Biochemist: What surface of the target does this binder cover?

Structural biologist: A mostly helical surface of RuvA, a subunit of the bacterial Holliday junction branch migration complex, where leucines lie among charged side chains. Every structure and binding effect here is a computed prediction, presumably a sensible guess, and none is a measurement.

Biochemist: The target sequence is: MIYGLKGIVTKQTATTIVLDVRGVYYEVKVPSVPQQQQFSELFLYTYQVIREDEHYLVGFLSLEEKSLFTELLNVSGIGPKTALGIMTATTPERFLQAVTSEELSYLKKLPGVGPKGASQIILDLKGKLQTDTSKGLNPYEQEVTLGLQSLGFKKSEITKVLKKVSNKSLDANELLRLALSELRR

The binder is a nanobody, starting as: QVQLQESGGGLVQPGGSLRLSCAASGRTGLVLIDSWFRQAPGKEREFVATADILLDALFYADSVQGRFTVSRDNAKNTVYLQMNSLKPEDTAVYYCAIEALRGFGIEYEYWGQGTQVTVSS

Computed backbone of the complex, before any changes:
Amino acid sequence: MIYGLKGIVTKQTATTIVLDVRGVYYEVKVPSVPQQQQFSELFLYTYQVIREDEHYLVGFLSLEEKSLFTELLNVSGIGPKTALGIMTATTPERFLQAVTSEELSYLKKLPGVGPKGASQIILDLKGKLQTDTSKGLNPYEQEVTLGLQSLGFKKSEITKVLKKVSNKSLDANELLRLALSELRR
Amino acid sequence: QVQLQESGGGLVQPGGSLRLSCAASGRTGLVLIDSWFRQAPGKEREFVATADILLDALFYADSVQGRFTVSRDNAKNTVYLQMNSLKPEDTAVYYCAIEALRGFGIEYEYWGQGTQVTVSS
């Protein structure tokens, strides 16, 4: 599995980059291509799309973008082409906010996403990301909740701790420190 | 796009003190580990100090134990290394590193460019 590629950008279109990796030229599909990248060195995190009749690379400037792509592939009815289209129109942070806040109107505007697709995105991803109380959370509380869940803490424990320690003057890292201190009790 | 910038290095006499700072230029995410490393000329990079946020624990290399203290100011998103009782053997380029979580639980490792510390009379 190709995790990433570091090479010289030799060609680009609106949706692809060709990287010269020490004489091997890789064509990589990307959600966005920064202007004036030709002949510069670039590192991309990659994902291999393997289908019965096609094999290609998708590339990302950040792990957050790659993670968003792989999560979108886990949504029923979303394939790699639709996932790439979605990523051209949003960021990982904005997409996460829209899912956790159930912003159906925002999700429906994403390329290749209709009303059914937007509902399916929320159904499939919200269950991984949210408890009943997360709808009232500020952005820092949402970030800390997702971080603690990824570290293996239960949503019920996280909710209780945030209720005890959260206030609006705390940034995400201060809130994380306080939440971990409470969770260790 | 996040960049770490160390500051506070310089020339100091043996027995003196310096405080290194490491500031992030953007959002790092949820910080899990703050670390300091150093590299003397002709040597491999070596561990100096760690603040592990998950363990709520501080770890120090034996060579600096009792002389160096790592800390963080979350409001400024800045990591510090207080270095006391400095010795010529502490002469090195000092690097900060931060491990953080972003997005869907992805761990990122950020490194600074380094700051020179020279301990000589």

Numbering is sequential along each chain, with no antibody scheme, and each candidate is compared with the parent sequence, the best design so far. What does R to M at position 27 do?

Structural biologist: That candidate ranks far worse. The binder's R27, in CDR1, forms salt bridges with the target's E93 and E143. With methionine, the nanobody has no reliable predicted placement. Methionine is long but uncharged, so the likely cost is losing a partner for those acids.

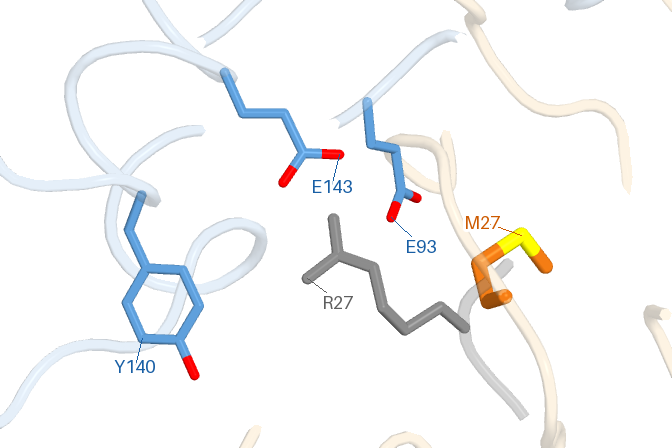
R to M at position 27, with the old side chain gray, the new one orange and target residues E93, Y140 and E143 blue. In every panel, a dashed line is a polar contact in that particular model; the description keeps to bonds found in a majority of the models.

Biochemist: And L to K at position 30?

Structural biologist: It ranks far worse. L30 of CDR1 nestles against the target's E143, V144, A172 and L176, while the lysine version cannot be placed with confidence. The patch is largely nonpolar, and burying a charge there probably costs more than E143 can repay.

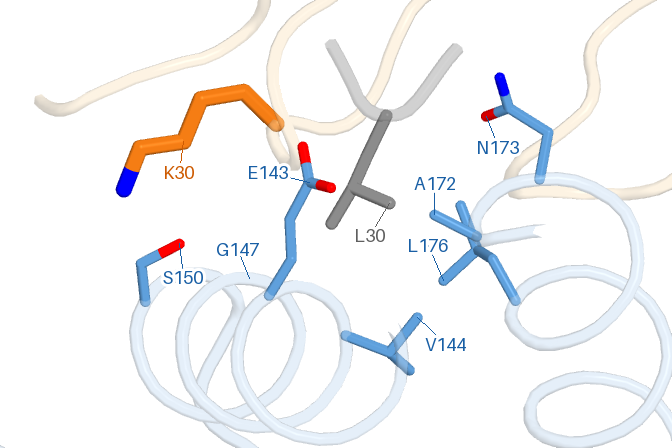
L to K at position 30, with target residues including E143, V144, A172 and L176.

Biochemist: What about G to R at position 105, in CDR3?

Structural biologist: This ranks worse than the parent sequence. The glycine only grazes the target's S150, and arginine leaves the complex uncertain, so contacts explain little. The loop may need glycine's small size or backbone freedom.

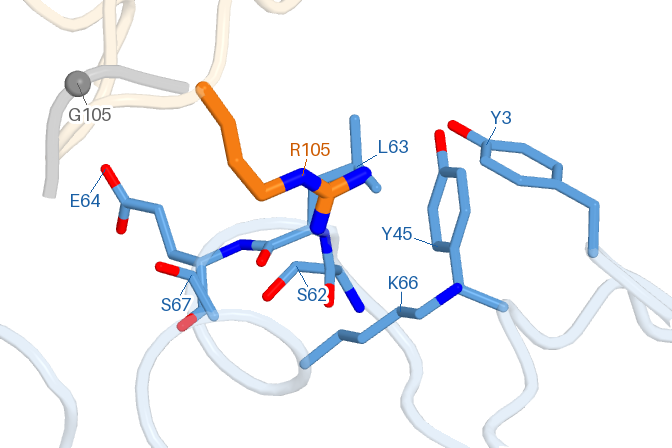
G to R at position 105, with target residues including L63, E64 and S67.

Biochemist: How does G to L at position 103 fare?

Structural biologist: About the same, so it is not kept. This CDR3 glycine hydrogen-bonds through its backbone to the target's E64. Leucine instead rests against target E64 and L96. Elsewhere, binder Y108 gains a hydrogen bond to E64, while binder L32 loses contact with target L151. The gains and losses plausibly cancel.

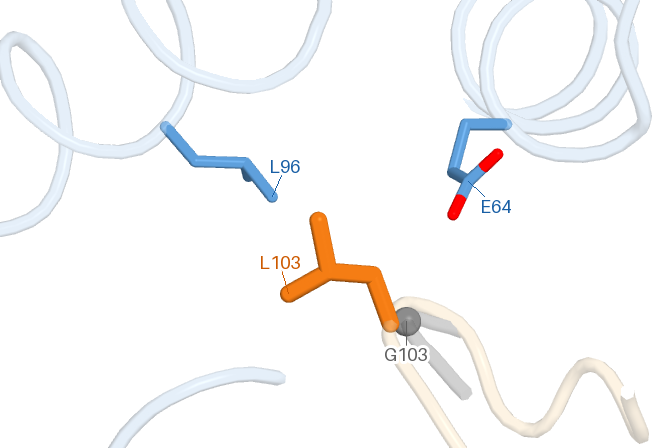
G to L at position 103, with target residues E64 and L96.

Biochemist: What happens with G to S at position 29?

Structural biologist: The candidate ranks far worse. The backbone of G29, in CDR1, hydrogen-bonds to the target's N173, and with serine no dependable arrangement emerges. Serine has the same backbone groups, so I suspect that even a small side chain disturbs the loop shape presenting them.

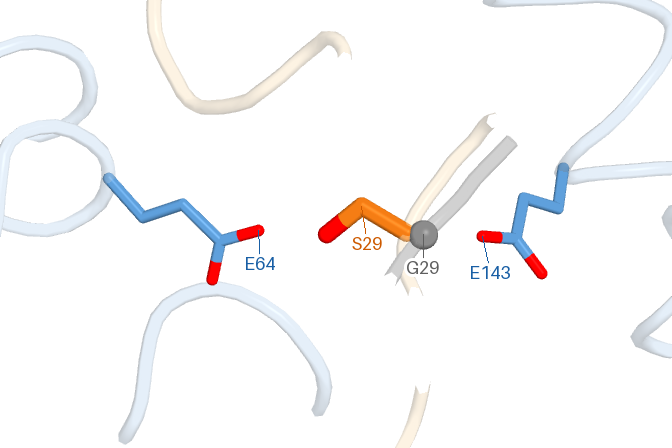
G to S at position 29, with target residues E64 and E143.

Biochemist: And I to Y at position 106?

Structural biologist: That one ranks worse. I106 in CDR3 lies against the target's L63 and S67. The prediction with tyrosine is too uncertain to assign contacts, but a long, flat ring may fit poorly where a compact branched chain sits.

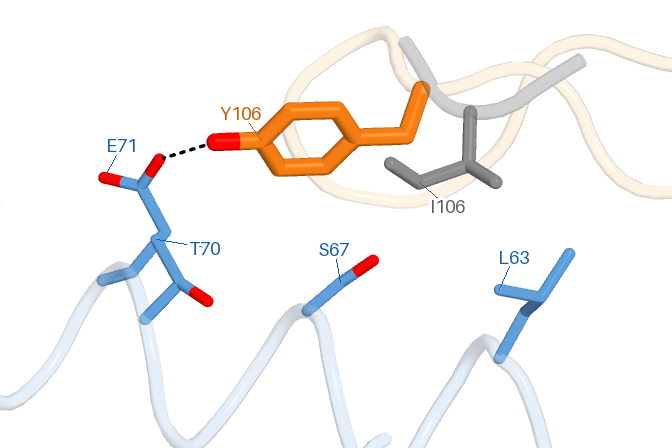
I to Y at position 106, with target residues L63, S67, T70 and E71.

Biochemist: What does L to H at position 30 give?

Structural biologist: A far worse ranking. Leucine's contacts with target E143, V144, A172 and L176 give way to an unresolved binding mode. Histidine and lysine differ in shape but are both polar, which suggests that this patch prefers a hydrocarbon side chain.

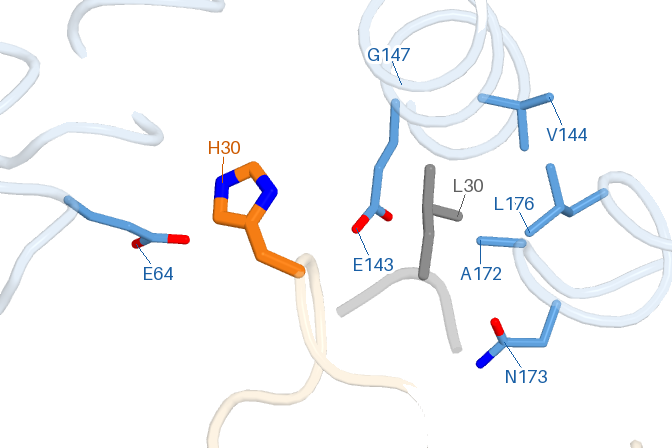
L to H at position 30, with target residues including V144, A172 and L176.

Biochemist: How about F to Y at position 104?

Structural biologist: It ranks about level with the parent sequence, which stays. F104 of CDR3 touches the target's S67, L68, E71, L96 and L129, whereas tyrosine holds no consistent contact. Binder D34 gains a salt bridge to target R177, and binder N74 gains a hydrogen bond to that arginine while leaving target N173. These may compensate, but the contacts don't really explain the tie.

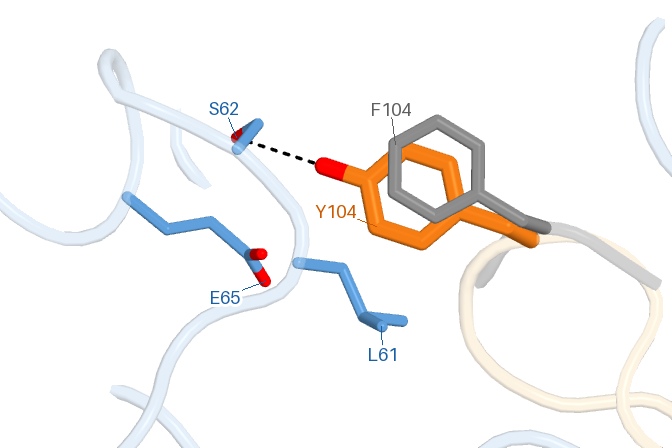
F to Y at position 104, with target residues L61, S62 and E65.

Biochemist: And V to Y at position 31?

Structural biologist: This substitution ranks far worse. V31 in CDR1 sits against the target's N173 and hydrogen-bonds to it through the backbone. Tyrosine yields no trustworthy placement, perhaps because its bulk prevents that close approach.

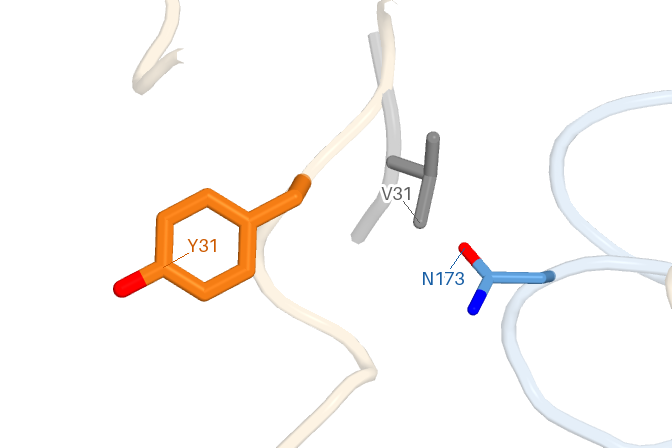
V to Y at position 31, with target residue N173.

Biochemist: What about E to M at position 107?

Structural biologist: It ranks far better and becomes the parent sequence. The CDR3 glutamate hardly reaches the target's L63. Methionine settles against that leucine, and its backbone hydrogen-bonds to the backbone of target E64 and to target S67. A nonpolar chain presumably suits L63, and removing a negative charge near E64 may let the loop approach.

Other contacts rearrange too. Binder F104 gains the target's F95 and V99, and framework E44 forms a salt bridge with target K6. Binder R102 loses its salt bridge to E64, while binder I106 and Y108 lose, respectively, packing and a hydrogen bond with L63.

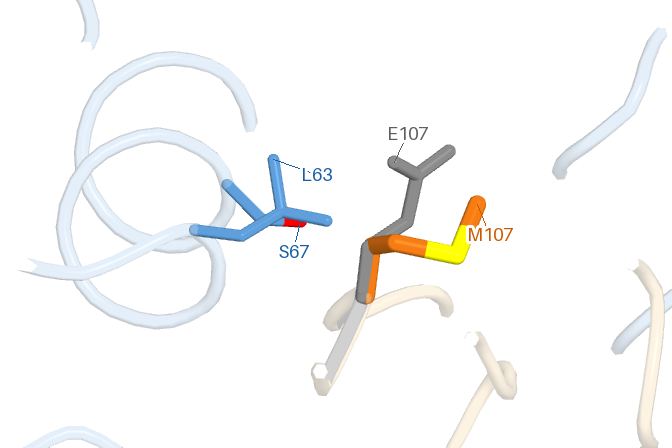
E to M at position 107, with target residues L63 and S67.

Biochemist: With M107 carried forward, what does L to I at position 54 do?

Structural biologist: The ranking is essentially unchanged, and leucine stays. L54 in CDR2 contacts the target's L151 and L180, with a backbone hydrogen bond to target R184. Isoleucine keeps all but the L180 contact, so the site seems to tolerate different branching.

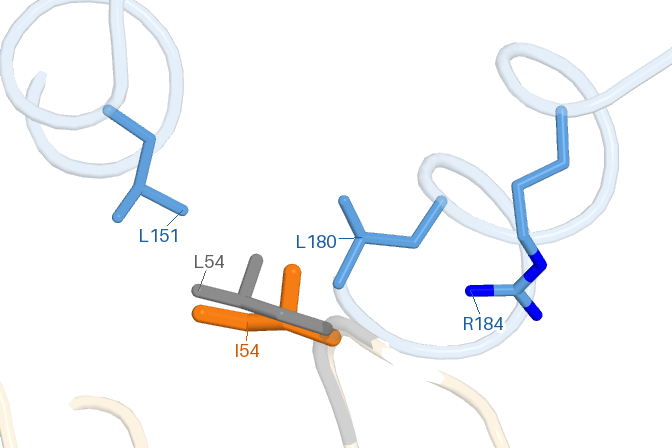
L to I at position 54, with target residues L151, L180 and R184.

Biochemist: And I to Q at position 53?

Structural biologist: That ranks far worse, though local contacts don't show why. Glutamine keeps this CDR2 isoleucine's contact with target R177 and backbone hydrogen bond to target R184, and adds target L180. Binder N74, R102 and F104 also gain contacts. However, binder G29 loses its bond to target N173, binder L30 leaves target L176, and the salt bridge to target K6 disappears. Disturbing CDR1 may outweigh the additions.

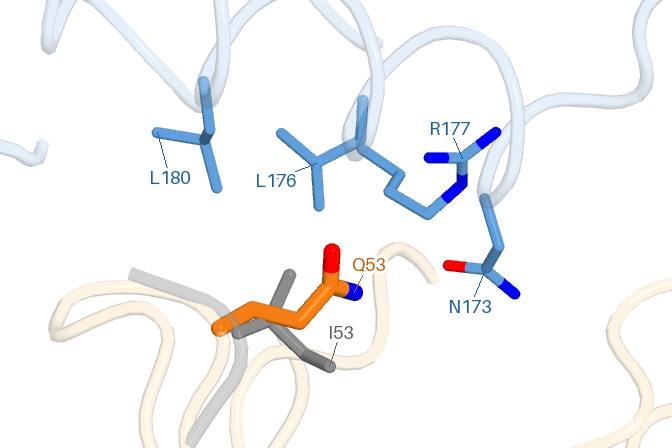
I to Q at position 53, with target residues N173, L176, R177 and L180.

Biochemist: How does V to I at position 31 compare?

Structural biologist: It ranks about the same and is not adopted. Isoleucine preserves both valine's packing and its backbone hydrogen bond with target N173. There is apparently room for an extra carbon, though not for tyrosine's ring.

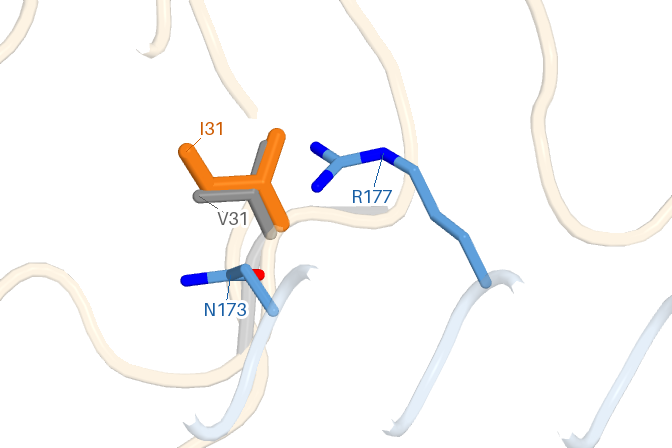
V to I at position 31, with target residues N173 and R177.

Biochemist: What about I to T at position 106?

Structural biologist: Threonine ranks worse. In the current parent sequence, I106 lies against the target's E64, S67, L68 and E71. Threonine retains only S67, adding a hydrogen bond to it. Binder N74 and Y108 gain contacts, but binder F104 loses target F95 and V99, and the salt bridge to target K6 goes. The new hydrogen bond seems a poor trade for isoleucine's broader packing.

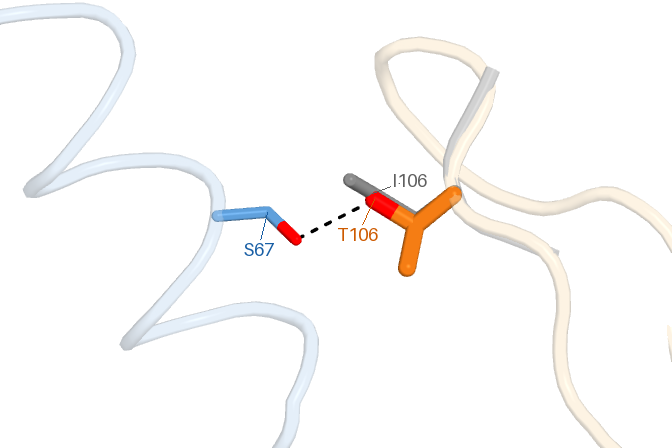
I to T at position 106, with target residue S67.

Biochemist: And G to Y at position 105?

Structural biologist: The candidate ranks far worse. G105 now makes a backbone hydrogen bond to the target's S67. Tyrosine touches S67 and target S150, and its backbone bonds to S150 instead. The nanobody shifts, losing salt bridges to target K6 and E93 and contact with target F95. Since arginine also ranks worse here, the loop probably accommodates bulk poorly.

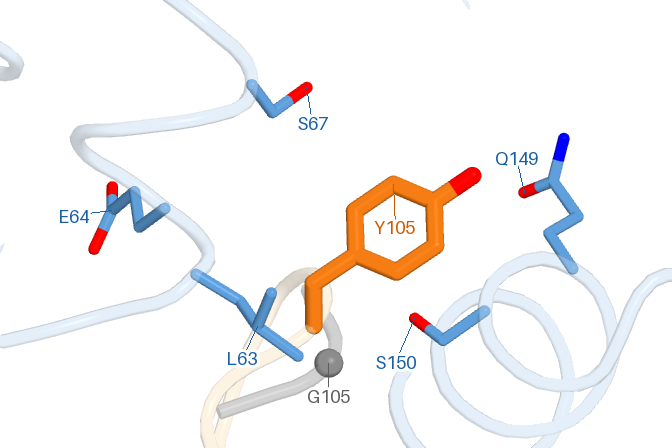
G to Y at position 105, with target residues including S67, Q149 and S150.

Biochemist: What does Y to F at position 108 do?

Structural biologist: It ranks better and is carried forward. Y108 in CDR3 contacts the target's E64 and L96 and hydrogen-bonds to both the side chain and backbone of target E93. Phenylalanine gives up those bonds and lies against target E64, P92 and E93. Binder R102 now reaches L96, and binder E109 gains a backbone hydrogen bond to E64. Removing the hydroxyl may let the ring and its neighbors settle more favorably.

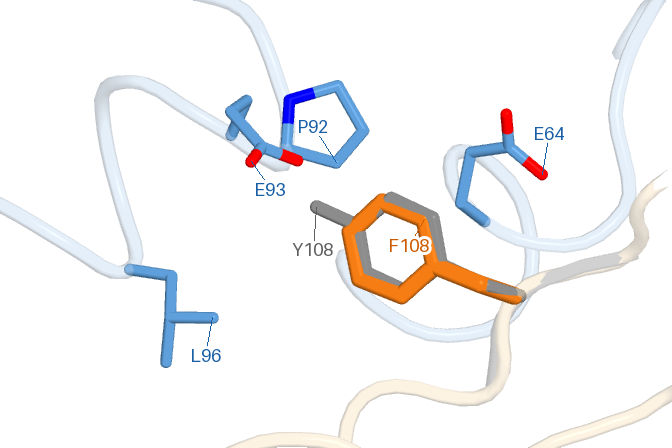
Y to F at position 108, with target residues E64, P92, E93 and L96.

Biochemist: Which design is best overall?

Structural biologist: The one combining E to M at position 107 with Y to F at position 108. It ranks far better than the start, and its interface is confidently predicted. Its sequence is: QVQLQESGGGLVQPGGSLRLSCAASGRTGLVLIDSWFRQAPGKEREFVATADILLDALFYADSVQGRFTVSRDNAKNTVYLQMNSLKPEDTAVYYCAIEALRGFGIMFEYWGQGTQVTVSS

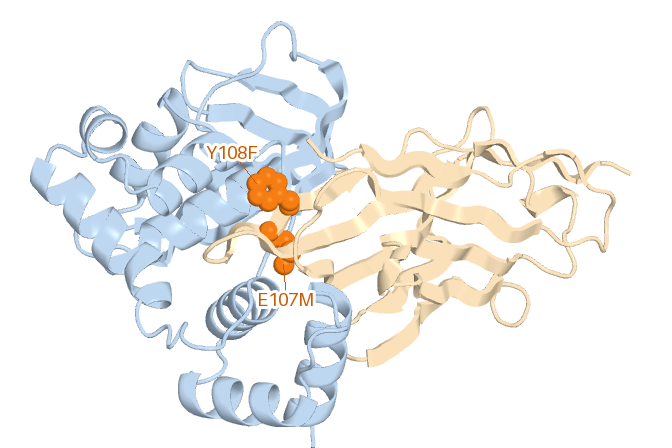
The whole final complex, with the target pale blue, the binder pale orange and the substituted side chains, M107 and F108, as orange spheres.

Biochemist: So what does this target want from a binder?

Structural biologist: In CDR3, the predictions favor nonpolar side chains: M107 against target L63, F108 by target P92, and I106 across target S67 and L68, with backbone hydrogen bonds to target E64 and S67. Binder F104 fills a hydrophobic patch, although tyrosine ties with it in the starting design.

In CDR1, they favor R27, which starts out paired with target acids, L30 against target V144 and L176, and G29 plus valine or isoleucine at 31 to present backbone to target N173. In CDR2, they favor isoleucine at 53 and leucine or isoleucine at 54, near target L180 and R184.

They disfavor polar replacements at binder positions 30, 53 and 106, large side chains at 31 and 105, methionine at 27, and even serine at 29.